Client: The target is triosephosphate isomerase from Synergistota: MKRGKFIAGNWKMNKGTAESLAFLGDLAALLEEVKGFDSLVPDPVDLVLFPQAINLQSMEEYLKKNKINIKLGIQNIHWSLSGAFTGENSIVGALEAGASFALVGHSERRHLFAEDDELVAKKFCSCLENGLEPVLCVGETEIQRNNGSTEKVIEGQVKAVFARLKEDSVKKERIFIAYEPVWAIGTGLNATAGDAQQCCRFIRTLLSELGGPGLAARSIVAYGGSVKKSNSKGYLDQEDVDGLLVGGASLDPREFYGIILSAFQRVKDSRVQSK

The starting design is a 75-residue minibinder: RSLFKLTFEVRRPDGDEDDENFIVLGYLHELFQDALDQVDDEEEAEAILERFKFLVAVFLGDDISEYTMRIEVSR

This is the structural model for those sequences.
Amino acid sequence: MKRGKFIAGNWKMNKGTAESLAFLGDLAALLEEVKGFDSLVPDPVDLVLFPQAINLQSMEEYLKKNKINIKLGIQNIHWSLSGAFTGENSIVGALEAGASFALVGHSERRHLFAEDDELVAKKFCSCLENGLEPVLCVGETEIQRNNGSTEKVIEGQVKAVFARLKEDSVKKERIFIAYEPVWAIGTGLNATAGDAQQCCRFIRTLLSELGGPGLAARSIVAYGGSVKKSNSKGYLDQEDVDGLLVGGASLDPREFYGIILSAFQRVKDSRVQSK
Amino acid sequence: RSLFKLTFEVRRPDGDEDDENFIVLGYLHELFQDALDQVDDEEEAEAILERFKFLVAVFLGDDISEYTMRIEVSR
């Protein structure tokens, strides 16, 4: 079973409604000219945007009206389906607004908004139970990396979620995890492609140990540093990097299109293509 | 064996050798050559050429004037 490619843009706290719709129009125009090339693309590619929640409904309406195959996600989600949680967004509301995905445990929420592993696990599990696809964000700080703690930190973040998951869920579900080293987010710094492969392979090994080889095989593990059109192919060529969670570069439709195109490129394979 | 070849020669005379747009333009070139490899009709090949030209122009946007290009399809 092929996992496919996952190319996602996290807009963070950027773009109002008019800017969001203009982005969609510009990106759709670029995508239209490669329409019908599906047989030439080696893997299916899922395109996802995570706008500010206030823009979800208008963007969903635009995508449906114009038949544009881009999925939407919500940047923050509450684990309860309803209640006295002023300012939060419910899973039911996010689904009705058109979100298919939710970011869970993003470093900015962990570090700026004090979301700990227990809260992250509640969000992750509630999303799965209620039909919203959670993308678990994991990654080490610069200090943790310099102390040699990268794998231990990632392991703890993943295990906190698995401690709460039901056994039947892991047998039939697939998991989305984004490896985002904190020192690389928004800084222009990146893990090397080899380092990203190493960490993403470690994550896949964890998934196999915690949920079995079937879960590991079907799960999506993405890289999320300072990705741009010039370096995206290097990450996607790695065996265990199934996608990208793109920050600032996802705000420009031409830059994001270049990243998408890198996912369309053939991976070197002597059985598929040779010189 | 391909019946049609997409020739795409592009330069940015006053630009940096490491112009990141060349990476994306290369991806487009390869993808559209692959599309041409699937057709044997000159009318279809010309349609693909026109889509390629349009896409390159939209992608480069206002920067297109900084590039010199030769784009054609031949047998």
């Amino acid at each position: 079973m092929k996992r496919g490619k996952f190319i996602a843009g996290n807009w963070k706290m950027n773009k109002g409604t008019a800017e969001s719709l203009a982005f969609l129009g510009d990106l759709a125009a670029l995508l239209e000219e490669v329409k019908g090339f599906d047989s030439l693309v080696p893997d299916p590619v899922d395109l996802v945007l995570f706008p500010q929640a206030i823009n979800l409904q208008s963007m969903e309406e635009y995508l449906k009206k114009n038949k544009i195959n881009i999925k939407l996600g919500i940047q923050n989600i509450h684990w309860s389906l309803s209640g006295a949680f002023t300012g939060e967004n419910s899973i039911v509301g996010a689904l009705e607004a058109g979100a298919s995905f939710a970011l869970v445990g993003h470093s900015e929420r962990r570090h700026l908004f004090a979301e700990d592993d227990e809260l992250v696990a509640k969000k992750f599990c509630s999303c799965l139970e209620n039909g919203l696809e959670p993308v678990l964000c994991v990654g080490e700080t610069e200090i943790q990396r310099n102390n040699g703690s990268t794998e231990k930190v990632i392991e703890g973040q993943v295990k906190a979620v698995f401690a709460r998951l039901k056994e039947d869920s892991v047998k039939k579900e697939r998991i989305f995890i984004a490896y985002e080293p904190v020192w690389a987010i928004g800084t222009g710094l990146n893990a090397t492609a080899g380092d990203a492969q190493q960490c993403c392979r470690f994550i896949r090994t964890l998934l196999s140990e915690l949920g079995g080889p079937g879960l590991a095989a079907r799960s999506i593990v993405a890289y999320g540093g300072s990705v741009k059109k010039s370096n995206s192919k290097g990450y996607l060529d790695q065996e265990d990097v199934d996608g990208l969670l793109v920050g600032g570069a996802s705000l420009d439709p031409r830059e994001f299109y270049g990243i998408i195109l890198s996912a369309f490129q053939r991976v070197k394979d002597s059985r598929v293509q040779s010189k | 064996r391909s019946l049609f070849k997409l020739t795409f020669e592009v330069r940015r005379p006053d630009g940096d050798e490491d112009d990141e747009n060349f990476i994306v333009l290369g991806y487009l070139h390869e993808l559209f050559q692959d599309a041409l490899d699937q057709v044997d009709d000159e009318e279809e090949a010309e349609a693909i050429l026109e889509r390629f030209k349009f896409l390159v122009a939209v992608f480069l946007g206002d920067d297109i004037s900084e590039y010199t290009m030769r784009i054609e399809v031949s047998r």

How does it sit?

Consultant: All structures and binding outcomes here are computed, not measured. The binder uses two helices. On helix 1, E20 and N21 meet the target's K228–S230 loop, V24, Y27 and L28 lie along the target helix around L261, and L31 and F32 cover target V34 and F37. Helix 2 reaches target L30, E33, R254 and Y257.

Client: What does I23K do on helix 1?

Consultant: Predicted binding is far weaker. Binder I23 rests against target S230, whereas the lysine variant cannot be placed reliably. A positive charge may be unwelcome beside target K228 and K229.

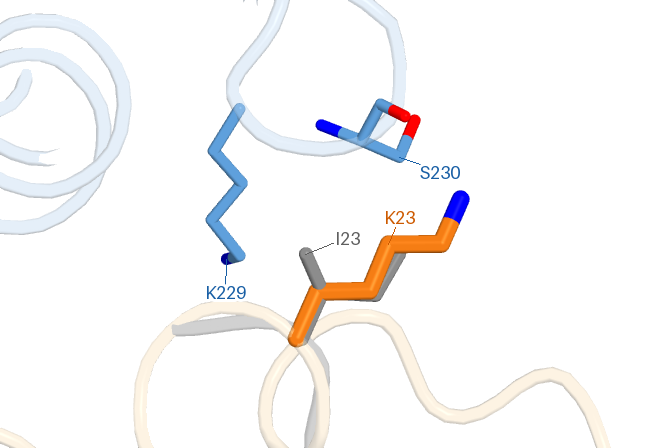
I23K is overlaid on the earlier pose, with the old side chain gray, the new one orange, and target K229 and S230 blue. The close-ups each come from a single predicted structure, whose polar contacts are dashed; the description keeps to bonds found in a majority of the models.

Client: And R51H, on helix 2?

Consultant: It is expected to hurt badly. Binder R51 hydrogen-bonds to the backbone of target E33 and K35 and leans on F37. No dependable arrangement emerges with histidine, which is probably too short to reach those backbone atoms.

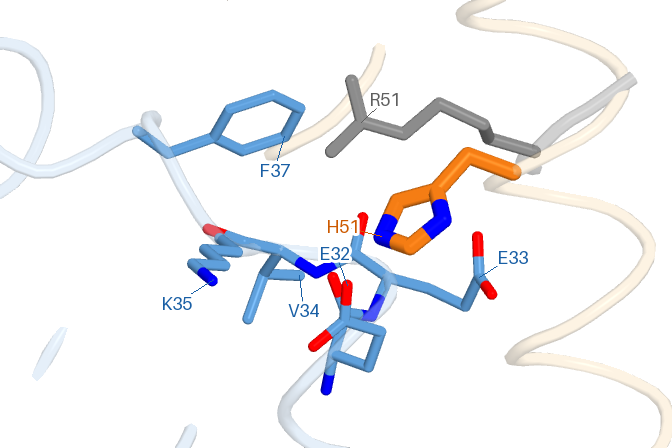
R51H is overlaid on the earlier pose near target E33, K35 and F37.

Client: How does L55F fare?

Consultant: Computed binding goes down sharply. On helix 2, L55 nestles among target L30, E33 and Y257. The variant's position is uncertain, but an aromatic ring may overfill that space.

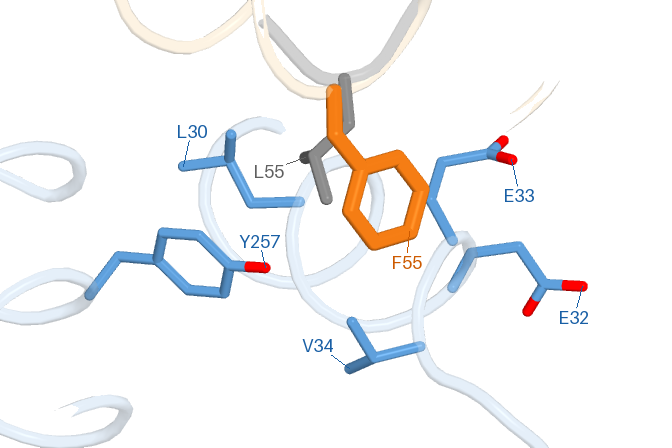
L55F is superimposed on the earlier pose beside target L30, E33 and Y257.

Client: What about I23L?

Consultant: It is predicted to be very harmful. Isoleucine's contact with target S230 gives way to an unresolved complex. Leucine is uncharged, so charge cannot explain both results at this position; isoleucine's branching near the backbone may matter.

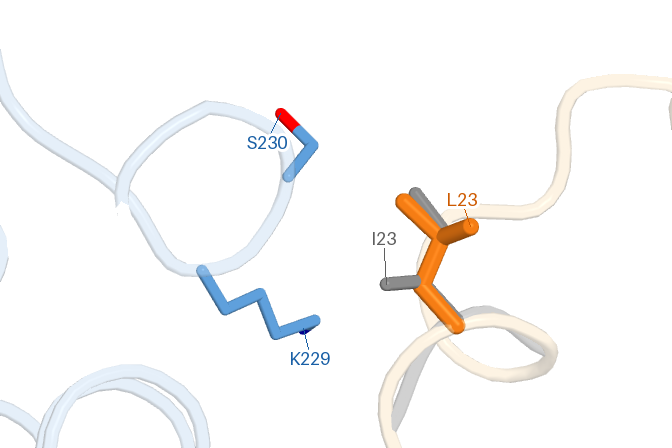
I23L is overlaid on the earlier pose near target K229 and S230.

Client: And R51Y?

Consultant: Predicted binding is much weaker, and the docking is unreliable. Like histidine, tyrosine presumably cannot reproduce the hydrogen bonds that a long, flexible arginine donates to the backbone of target E33 and K35.

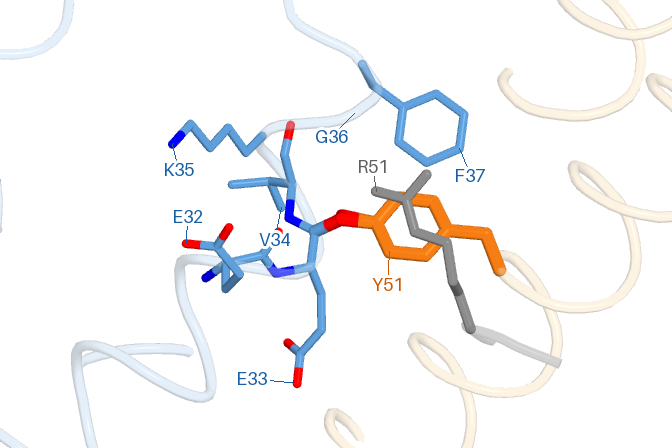
R51Y is shown with target E33, K35 and F37.

Client: What happens with V24Q?

Consultant: It is predicted to diminish binding greatly. Binder V24 fits against target K229 and G258, while the variant has no settled placement. Glycine allows a close approach, which may leave little room for a longer, polar side chain.

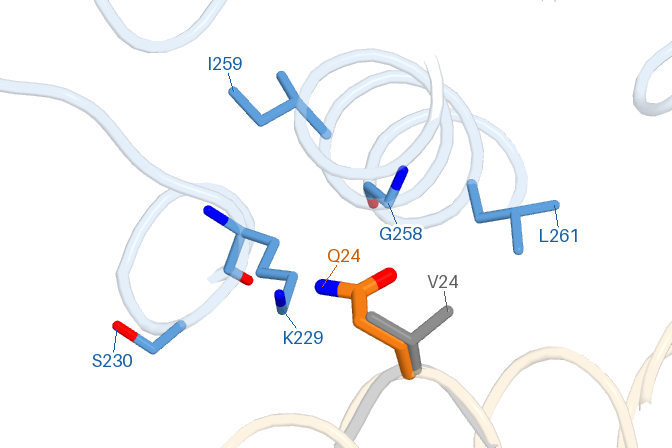
V24Q is superimposed on the earlier pose near target K229, G258 and L261.

Client: What about Y27R?

Consultant: Computed binding goes down steeply. Binder Y27 spreads across target K233, L261, S262 and Q265. Arginine yields no trustworthy complex, perhaps because it removes the ring and brings positive charge near target K233.

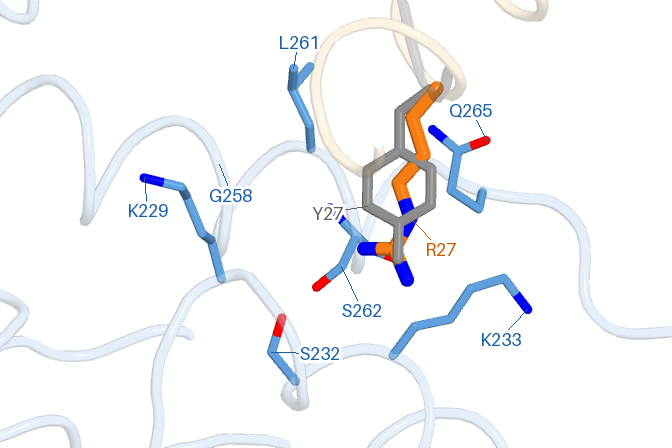
Y27R is overlaid on the earlier pose beside target K233, L261, S262 and Q265.

Client: And F54R?

Consultant: It is predicted to boost binding greatly, and this variant becomes the incumbent. On helix 2, F54 lays a nonpolar ring against the target's acidic E33. Arginine keeps the contact and adds a salt bridge, the likely source of the gain. Binder R51 also settles against target E33, and binder V58 against target R254, although binder F59 and L60 lose their backbone hydrogen bonds to R254.

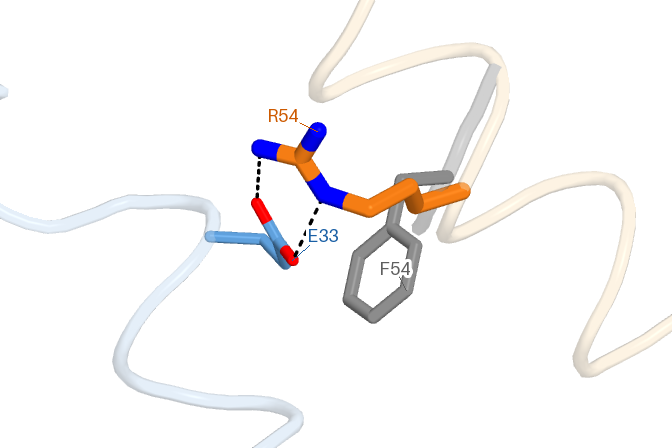
F54R is shown with target E33.

Client: What does Y27S do on top of F54R?

Consultant: It is expected to hurt severely. Serine keeps no lasting contact with the patch around target L261 that tyrosine covers. Binder D34 and Q38 also leave target L40, though binder L31 reaches it. Together with Y27R, this suggests the patch needs a broad ring.

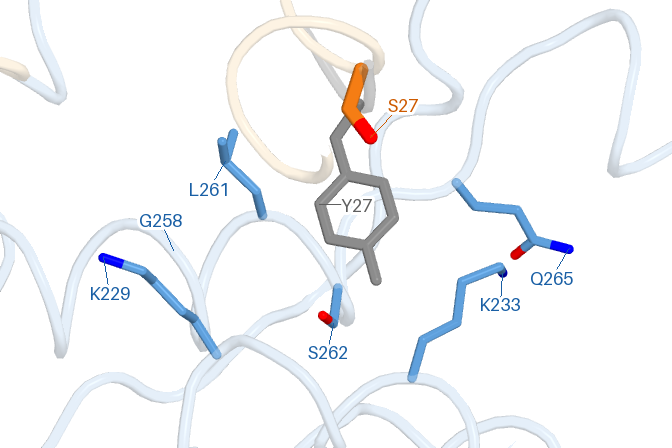
Y27S is shown with target K233, L261, S262 and Q265.

Client: How about E20D?

Consultant: Predicted binding is far weaker than the incumbent's. Binder E20 forms a salt bridge with target K228 and a hydrogen bond with S230. Aspartate still touches the loop but loses both, and stays near the target's negative E255. The shorter acid seems to keep the repulsion without the compensation.

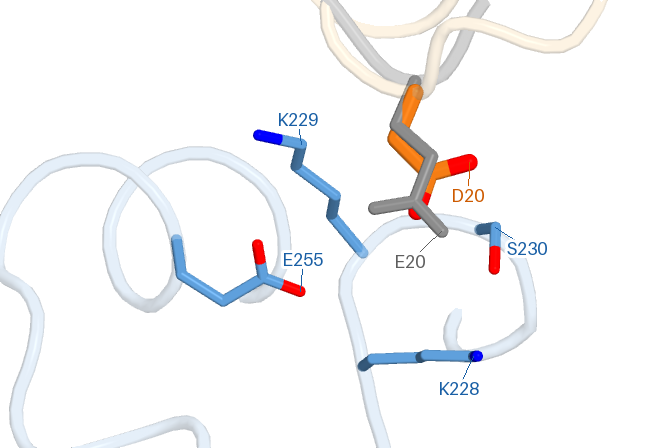
E20D is shown with target K228, K229, S230 and E255.

Client: And L55V?

Consultant: Computed binding goes up, making F54R+L55V the incumbent. Valine touches target E33 and Y257 as leucine does. Nearby, binder L28 gains contact with target Y257 and binder F59 with target L30, while binder R51 and V58 stop resting against target E33 and R254, respectively. A smaller side chain may let its neighbours settle closer, which also fits the result for bulky L55F.

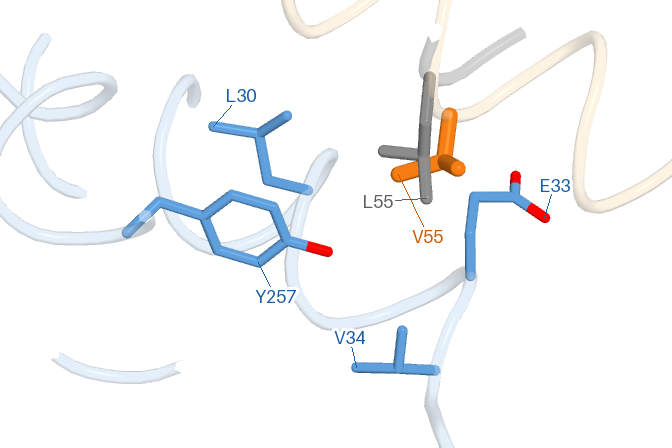
L55V is shown with target L30, E33, V34 and Y257.

Client: What does F59E do?

Consultant: It is predicted to be strongly harmful. In the incumbent, F59 on helix 2 lies against target L30 and R254, and again shows a backbone hydrogen bond to R254. Glutamate only grazes target R254 and Y257, and binder L28 and V55 lose Y257. Swapping the ring for a charge apparently loosens this hydrophobic cluster.

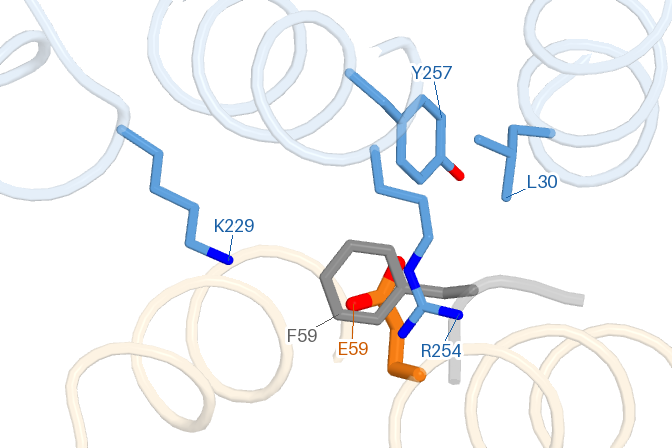
F59E is shown with target L30, R254 and Y257.

Client: What about N21D?

Consultant: Computed binding goes down a long way. Binder N21's hydrogen bond to target K229 becomes a salt bridge, and further bridges link binder D34 to target K268 and binder R51 to target E33. Those contacts do not explain the drop. It may reflect lost packing, since binder D34 and Q38 release target L40 and binder F59 releases target L30.

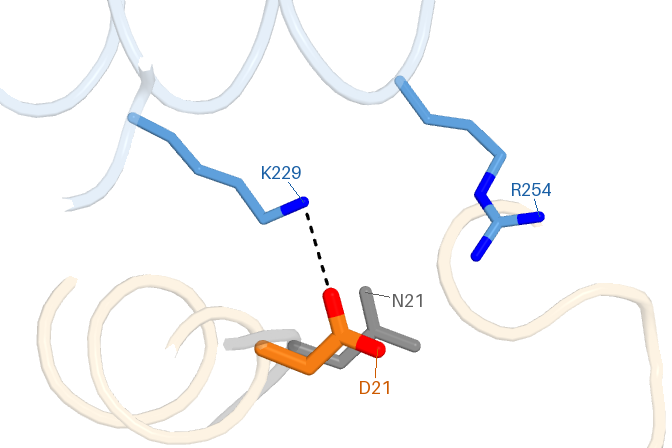
N21D is shown with target K229 and R254.

Client: And L60Y?

Consultant: This substitution is expected to hurt greatly. On helix 2, L60 makes a backbone hydrogen bond to target R254, and with tyrosine the binder's placement becomes doubtful. Tyrosine could offer the same backbone bond, so the contacts leave this unexplained.

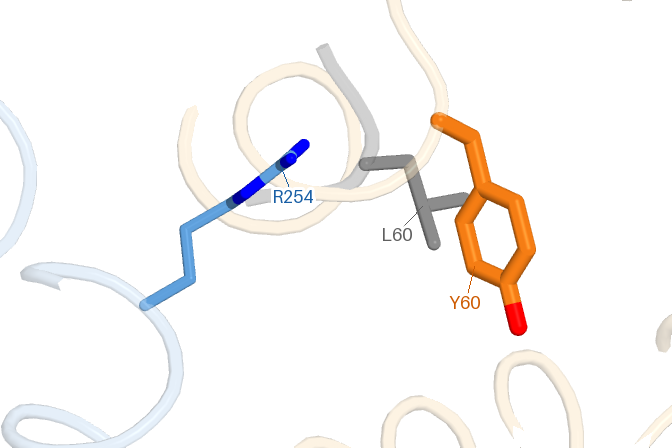
L60Y is overlaid on the earlier pose near target R254.

Client: Which design comes out best overall?

Consultant: F54R+L55V, whose predicted binding is far stronger than the starting design's, with a confidently modelled interface. Its sequence is: RSLFKLTFEVRRPDGDEDDENFIVLGYLHELFQDALDQVDDEEEAEAILERFKRVVAVFLGDDISEYTMRIEVSR

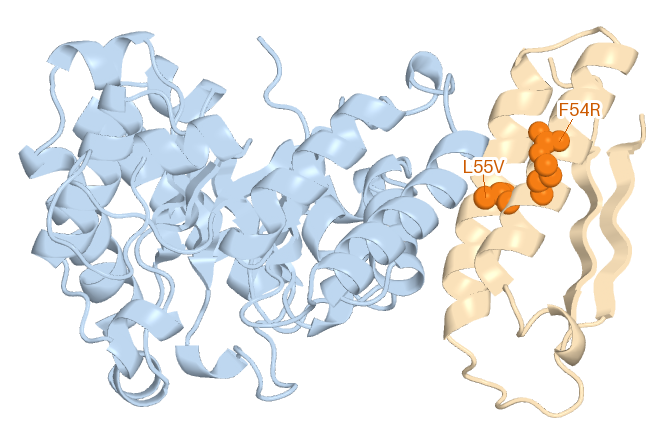
The final complex shows the target pale blue and the binder pale orange, with F54R and L55V as orange spheres.

Client: So what does this target want from a binder?

Consultant: On binder helix 1, the predictions favor glutamate's reach at 20 and a neutral amide at 21, facing target S230 and K229. Binder E20's salt bridge to target K228 is absent from the final model, so its hydrogen bond may matter more. They also favor isoleucine at 23, compact valine at 24, and tyrosine's ring at 27 over target L261. Binder L28, L31 and F32 supply nonpolar contacts, though no variant tests them.

On binder helix 2, they favor arginine at 51 for the target's backbone, arginine at 54 for target E33, a small hydrophobic residue at 55 against target Y257, phenylalanine at 59 over target L30, and leucine kept at 60.

They argue against rings at binder positions 51, 55 and 60, removing the rings at 27 and 59, a longer polar side chain at 24, and lysine at 23. Even conservative-looking substitutions such as E20D, N21D and I23L are predicted to diminish binding greatly.